The target is FMN reductase from Alphaproteobacteria, with this sequence: MRSIVALGGTPRPGSSTEKILEICCRAAAAEGAAITRFDGAYMSALPYYRGPGHNDQAGAEMVAAVRDADGLIIASPGYHGSISGLVKNALDYFEDLSTDARPYFHGRPVGLIATAFGHQAAMSTLLTLRSITHALRGWPTPIGAAIRTTPETFDDLGEILDVGARMQLELVGKQVVGAAGILS

Our starting design is a 68-residue minibinder: MEVTVDELWQFALEHEYGYIDYYLKYVENDKGELDFVAVNEVENPDGDKIRVIFNTFTDILTMEDAND

A model of the two together, with the target as the first chain:
């Protein structure tokens, strides 16, 4: 069974970012993956990253889960031309993997999801996520999801109404699982 | 040429390909219809470039040479 870590959200419970991450995770689970999630509530409790050995075991569960993972899915809103500070701080914790046999995200495909109010901002945020992923030695899946979100994006059940956006999210999940575990 | 995600992943790891660009576009297929594709441009440390194209309507993934 493929083990996938999913990371994404905002400080607000039930954010658009968490809803689109759930859609992708359901597609990955439908492909047979086991999903471990670290949401906005988890990330909000993380102190600002101070370096290996300097965070009093904060984030240790997340770091250990990624160490053991076959792949990742990362979702962030676009804030001020980049990913959120919340998501970036969480990603900085993976410096704790720098001396592993598979450092950082090496050997792990990474599905990437960006949200923003506008299409250009969502794409710009996705490109930033791809750059960060490569710097962490992960390999972004060939499809990424750049999703414009508005108050009307989700129905009353939390499902996305835009067929194209749903397709992108589901394809990301499928590609992560399809690539996961190849090097194990 | 057509590849699987598995084959692409293995190729990229073996040759140390990394990200340089990503964009979406419409392309005309053989029937004159527009397909929606994700294009990934990647480069190895020697400056050798490939283009990885994913067709979201057909689920076909291809690699092609991107050197001038």
């Amino acid at each position: 069974m493929r083990s996938i870590v999913a990371l994404g959200g905002t400080p607000r419970p039930g954010s658009s970012t968490e809803k689109i991450l759930e859609i992708c995770c359901r597609a990955a689970a439908a492909e047979g993956a086991a999903i471990t999630r670290f949401d906005g509530a988890y990330m909000s409790a993380l102190p600002y990253y101070r370096g290996p050995g300097h965070n009093d075991q904060a984030g240790a569960e997340m770091v250990a889960a990624v160490r053991d993972a076959d792949g990742l899915i990362i979702a962030s809103p676009g804030y001020h031309g980049s990913i959120s500070g919340l998501v970036k701080n969480a990603l900085d914790y993976f410096e704790d993997l720098s001396t592993d046999a598979r450092p950082y995200f090496h050997g792990r495909p990474v599905g990437l999801i960006a949200t923003a109010f506008g299409h250009q901002a969502a794409m710009s945020t996705l490109l930033t996520l791809r750059s960060i992923t490569h710097a962490l030695r992960g390999w972004p899946t060939p499809i990424g999801a750049a999703i414009r979100t508005t108050p009307e994006t989700f129905d009353d059940l939390g499902e996305i109404l835009d067929v194209g956006a749903r397709m992108q999210l589901e394809l990301v999940g499928k590609q992560v699982v399809g690539a996961a575990g190849i090097l194990s | 040429m057509e590849v699987t995600v598995d084959e692409l992943w293995q190729f990229a790891l073996e040759h140390e390909y990394g990200y340089i660009d990503y964009y979406l576009k419409y392309v005309e297929n053989d029937k004159g219809e527009l397909d929606f594709v994700a294009v990934n441009e990647v480069e190895n440390p020697d400056g050798d470039k490939i283009r990885v194209i994913f067709n979201t309507f057909t689920d076909i993934l291809t690699m092609e040479d991107a050197n001038d």

Every structure and every effect here comes from comparing computed predictions, and none is measured.

We begin with two substitutions in the binder, N to Q at position 40 and F to S at position 54. Predicted affinity for the target worsens. In the starting design, N40 hydrogen-bonds to the target's R130 and P142 backbone, while F54 rests on the target's I143 and L171. The variant cannot be placed reliably. A longer amide may miss those bonds, and serine offers little nonpolar surface, so either change could be responsible.

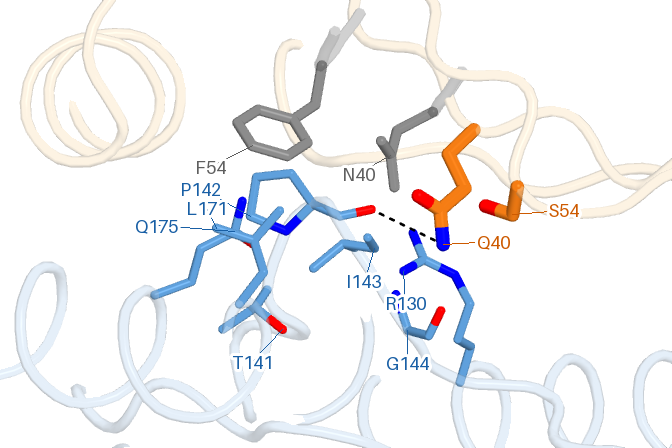
N to Q at position 40 and F to S at position 54, with old side chains gray, new ones orange, and target residues, including R130, P142, I143 and L171, blue. The close-ups each come from a single predicted structure, whose polar contacts are dashed; the description keeps to bonds found in a majority of the models.

Changing V to Y at position 5 and N to W at position 40 is predicted to make the binder less potent than the start. V5 touches the target's A179, and N40 again gives up its hydrogen-bonding amide. No dependable pose emerges, though two bulky rings might crowd the interface.

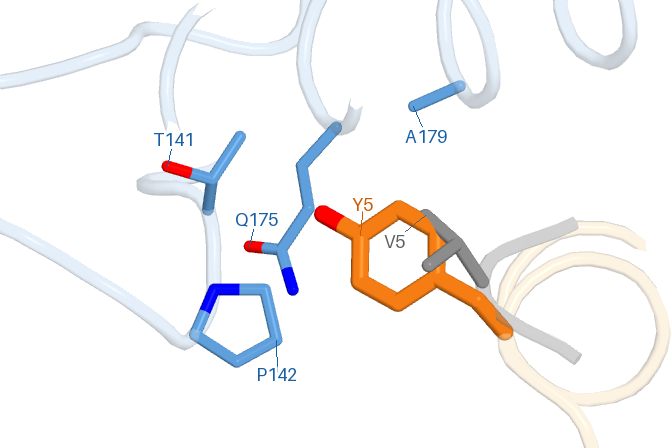
V to Y at position 5, near target residues P142, Q175 and A179.

Q to V at position 10 is likely detrimental to binding, according to the prediction. Q10 lies against the target's I182, and where valine would sit is uncertain. Being shorter and less suited to a helix, it may serve the binder's first helix poorly.

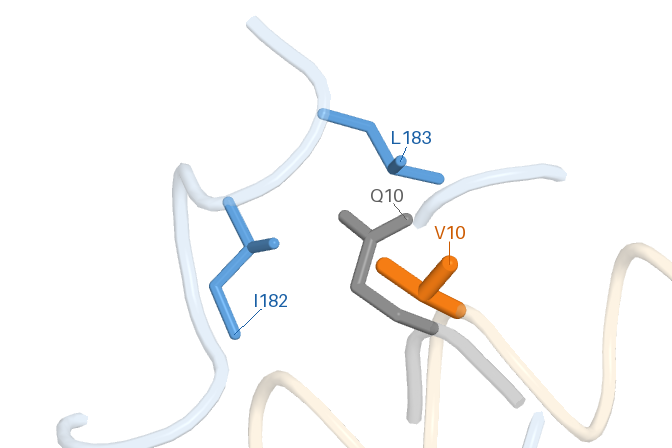
Q to V at position 10, overlaid on the earlier pose beside target I182 and L183.

With W to M at position 9, the binder is expected to bind far more avidly than the start. Tryptophan meets the target's G107, R108, P109, W139 and I182; methionine keeps them all and adds A179. The binder's V5 now reaches target W139, P142 and G178, although its A12 eases away from W139. Perhaps a slimmer, flexible side chain lets the helix settle better. This becomes the best design so far, and we carry M9 forward.

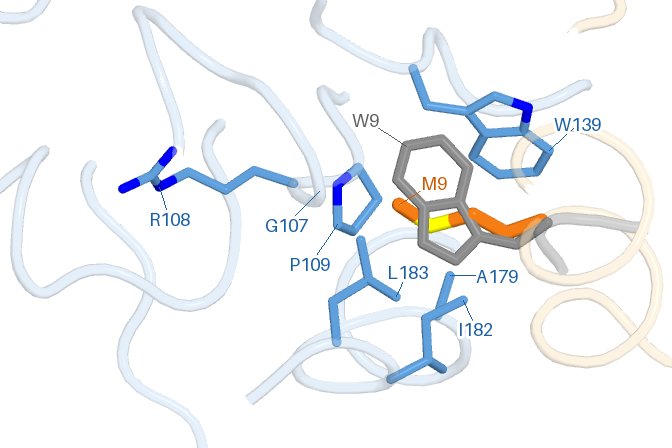
W to M at position 9, among target G107, R108, P109, W139, A179 and I182.

If we next change Y to F at position 22, the binder is predicted to bind much worse. Y22, on the first strand, sits among the target's M123, L126, L127 and R130 and hydrogen-bonds to its G144 backbone. The variant has no trustworthy pose. Since phenylalanine lacks only the hydroxyl, we can infer that this polar anchor matters.

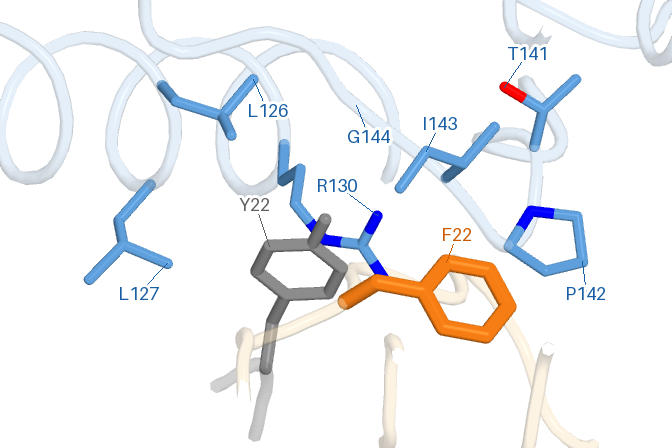
Y to F at position 22, overlaid on the earlier pose near target L127, R130 and G144.

The next round pairs L to M at position 13 with Y to T at position 22. Computed affinity falls sharply. L13 normally leans on the target's I182 and L183. We cannot place the new side chains or separate their effects, but threonine seems too short to reach the target backbone as tyrosine does.

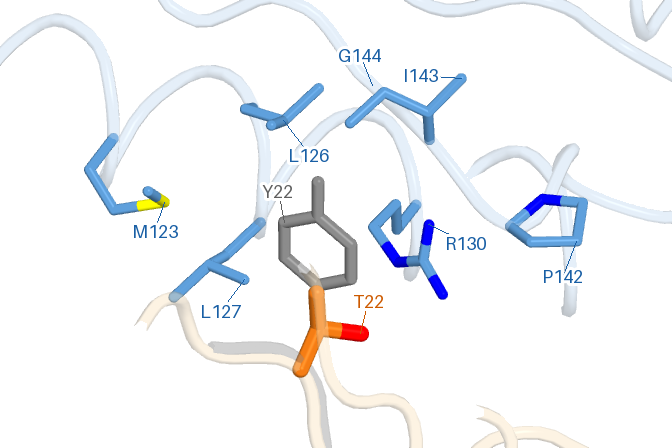
Y to T at position 22, overlaid on the earlier pose near target M123, R130 and G144.

Y to R at position 19, with F to W at position 36, renders the modelled binder far less potent. Y19 rests against the target's R130, and F36 only grazes the target's Q168. The new arrangement is unresolved. One arginine beside another could be repelled, though the larger ring at 36 may also contribute.

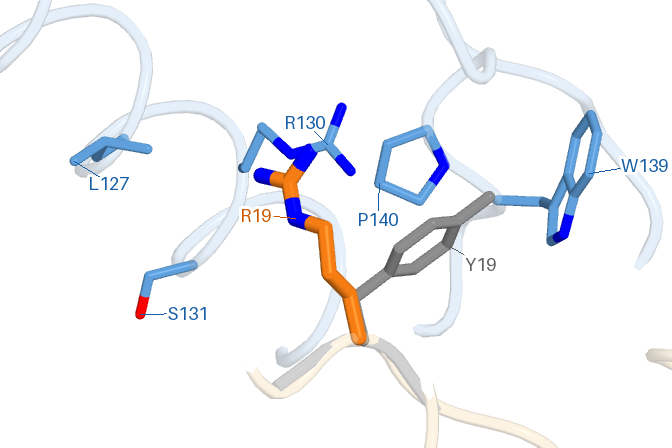
Y to R at position 19, overlaid on the earlier pose near target R130 and W139.

D to R at position 6 is predicted to be highly detrimental to binding. D6 merely brushes the target's G178, A179 and I182, and the arginine variant finds no clear placement. Such faint contacts do not explain so large a loss.

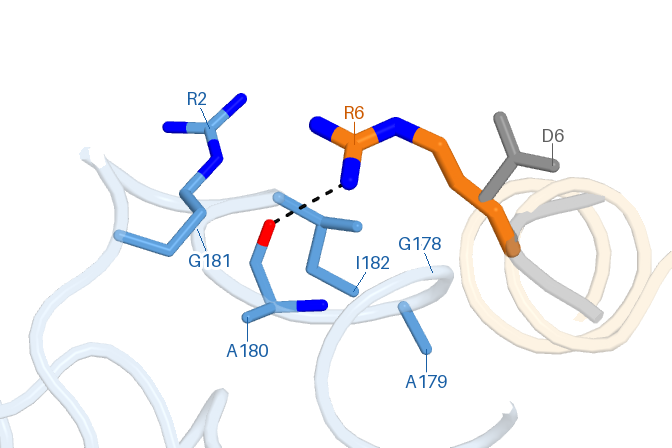
D to R at position 6, beside target R2, G178, A179 and I182.

With M to Y at position 9 and A to W at position 12, the binder is expected to bind far less avidly. M9 fits between the target's P109, W139 and I182, while A12 just skims that W139. Without a reliable pose, we can only suspect crowding, which would agree with methionine outperforming tryptophan at 9.

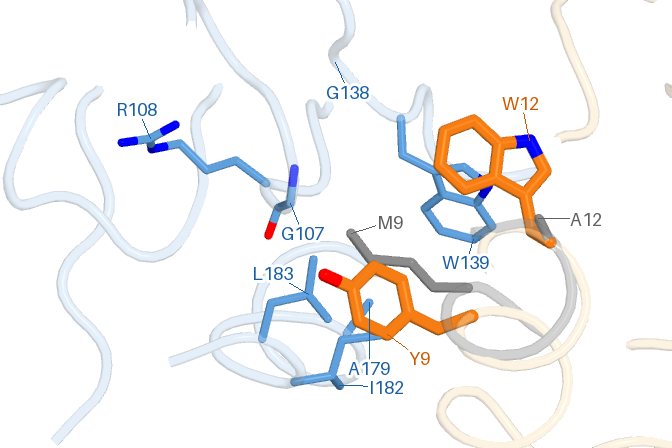
M to Y at position 9 and A to W at position 12, overlaid on the earlier pose near target R108, W139 and I182.

If we change L to I at position 8 and Y to V at position 19, predicted binding is much worse. Isoleucine still touches the target's W139, but valine only grazes the target's R130, where tyrosine rested, and nearby H134, W139 and P140. Target W139 gains contact with binder A12 and loses it with V5, and the salt bridge from binder D59 to target K174 disappears. These scattered changes suggest that the binder shifts, through either substitution or both.

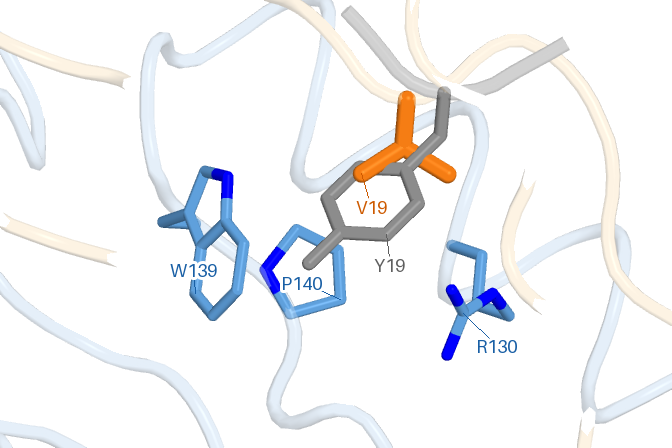
Y to V at position 19, near target R130, W139 and P140.

Now take L to V at position 8 alone. Computed affinity drops. Both residues contact the target's W139, and the binder's D6 even gains a contact with target I182, so the contacts don't account for it. One possibility is that valine, like isoleucine, branches too near the backbone to suit this helix.

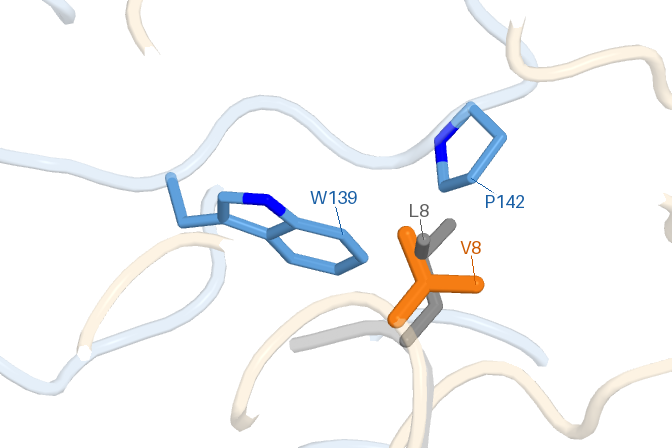
L to V at position 8, beside target W139 and P142.

Y to Q at position 22, together with L to F at position 61, is predicted to leave the binder far less potent. Y22 gives up its ring and hydroxyl, while L61, which sits on the target's P142, becomes bulkier. No convincing pose is available to tell these effects apart.

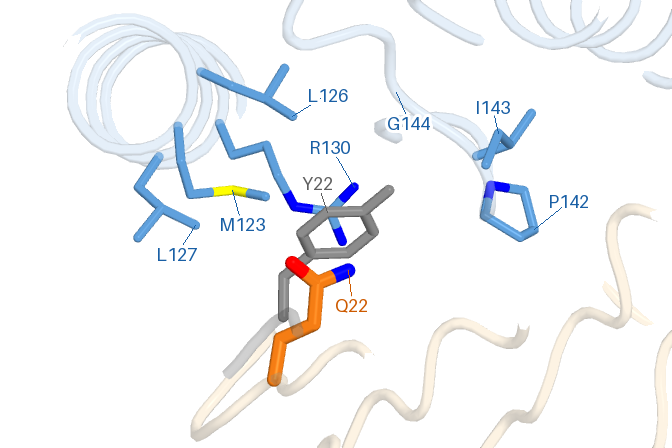
Y to Q at position 22, overlaid on the earlier pose near target R130, P142 and G144.

L to W at position 13 is, as modelled, very detrimental to binding. Leucine lies against the target's I182 and L183. Tryptophan's placement is uncertain, but its rigid double ring may be too large for that spot.

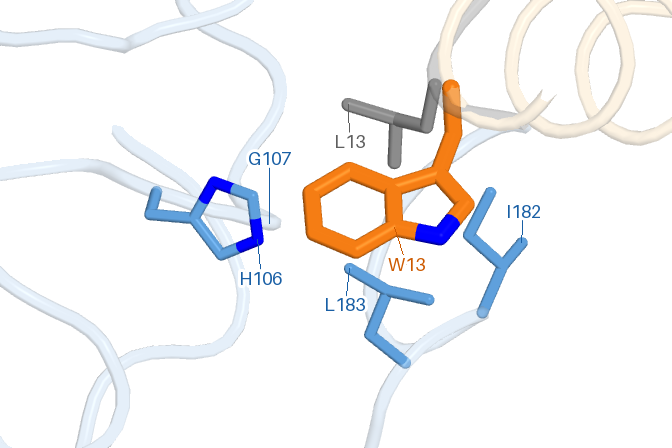
L to W at position 13, overlaid on the earlier pose near target G107, I182 and L183.

With A to S at position 12 and N to Y at position 40, the binder is expected to hold the target far less avidly. A12 has little contact to lose, whereas N40 supplies hydrogen bonds in the starting design. Again the pose is unsettled. Every replacement of N40 has lost ground, which suggests that asparagine fits, although each came with another substitution.

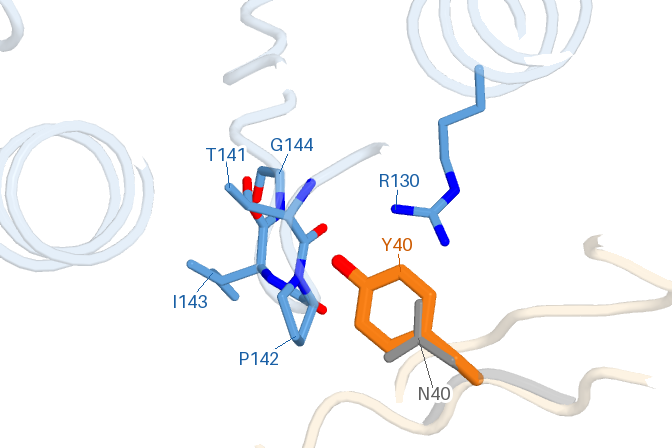
N to Y at position 40, overlaid on the earlier pose near target R130 and P142.

If Y to Q at position 22 is made by itself, the binder is predicted to bind much worse, so this substitution needs no help from position 61 to do harm. Glutamine can form hydrogen bonds, yet yields no reliable pose. Alongside the phenylalanine result, this suggests that the site needs both the ring against the target's helix and the hydroxyl near its G144.

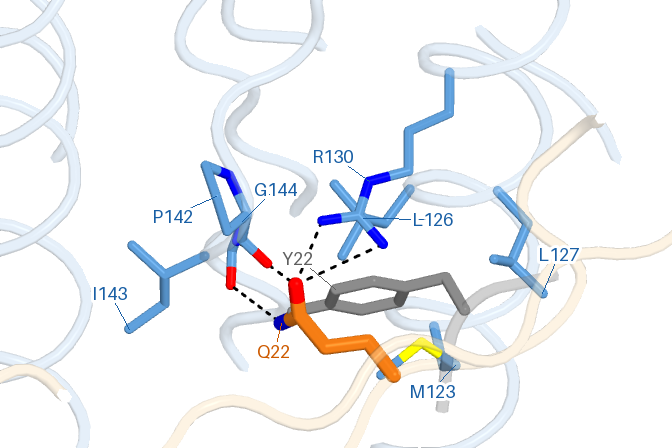
Y to Q at position 22, among target M123, L126, L127, R130 and G144.

The next round brings L to H at position 24 and T to V at position 56. Predicted affinity improves. Histidine keeps leucine's contact with target M123 and adds a hydrogen bond to the target's G144 backbone. In a binder loop, T56 only brushes target I143, M167 and L171; valine, with a methyl in place of the hydroxyl, nestles against them. Binder F36, A38 and F57 also engage target Q168, I143 and M167, respectively. Either substitution could supply the gain, and both join M9 in the best design so far.

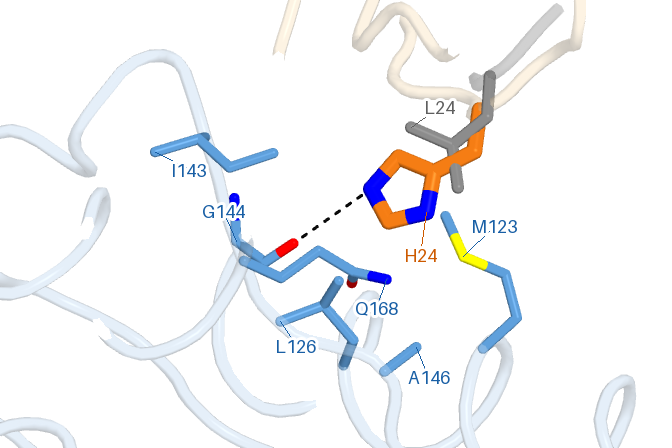
L to H at position 24, near target M123, I143 and G144.

Y to E at position 19, with V to Y at position 42, is computed to make that design more potent. Where tyrosine simply rests on the target's R130 and H134, glutamate forms a salt bridge with the arginine and a hydrogen bond with the histidine. Position 42 goes from no steady contact to grazing target W139. Binder Y22 trades target L126 for P142, including a backbone hydrogen bond, and binder M9 loses target A179. Charge pairing is a plausible explanation, though it isn't isolated. We carry both substitutions forward.

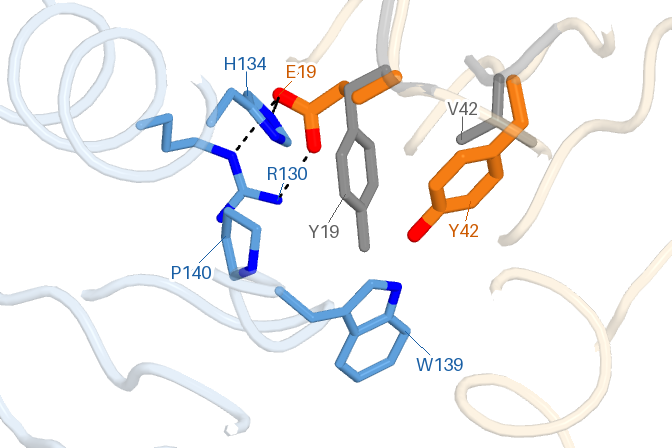
Y to E at position 19 and V to Y at position 42, near target R130, H134 and W139.

With V to K at position 5 and E to D at position 19, the binder is expected to bind far less avidly than the best design so far. Aspartate preserves glutamate's interactions. Valine touches target W139, P142, Q175, G178 and A179, but lysine retains only Q175. Binder M9 leaves target G107, R108 and P109 for A179 and L183, and binder D6 meets target I182. A charge in this largely nonpolar patch may displace the helix, though we cannot rule out a cost from the shorter acid. Neither substitution is kept.

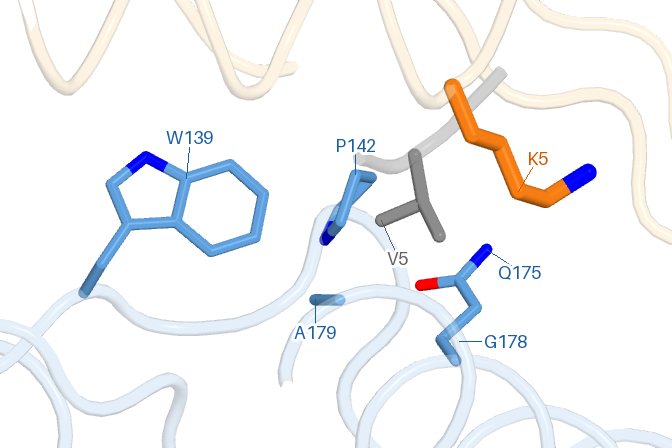
V to K at position 5, among target W139, P142, Q175, G178 and A179.

The best design overall therefore carries M9, E19, H24, Y42 and V56. Its interface is modelled with confidence, and it is predicted to bind far better than the start.

Here is its sequence: MEVTVDELMQFALEHEYGEIDYYHKYVENDKGELDFVAVNEYENPDGDKIRVIFNVFTDILTMEDAND

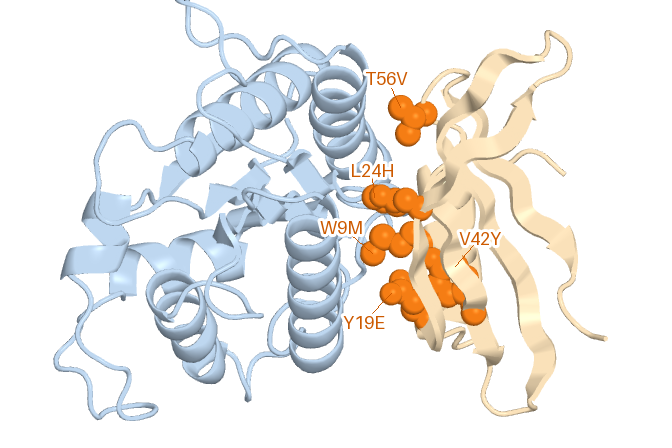
The whole final complex, with the target pale blue, the binder pale orange, and side chains that differ from the start as orange spheres.

So what does this target want? Along the binder's helix, the predictions favor moderately sized nonpolar side chains, V5, L8, M9 and L13, against the target surface around W139, I182 and L183. On the strands, they favor well-placed polar groups: Y22, with both ring and hydroxyl, and H24 bond to the target's G144 backbone, N40 reaches its R130 and P142, and acidic E19 pairs with its R130 and H134. Nonpolar F54, V56 and F57 cover the target's I143, M167 and L171 patch, while binder L61 rests on target P142 and binder D59 pairs with target K174. Support is most direct at binder positions 8, 9, 13 and 22; the others rest on paired substitutions or contacts alone.

The predictions disfavor replacing the binder's Y22, large rings at 9 or 13, valine at 8 or 10, and arginine at 6. More tentatively, they argue against replacing N40 or putting a positive charge at 5 or 19.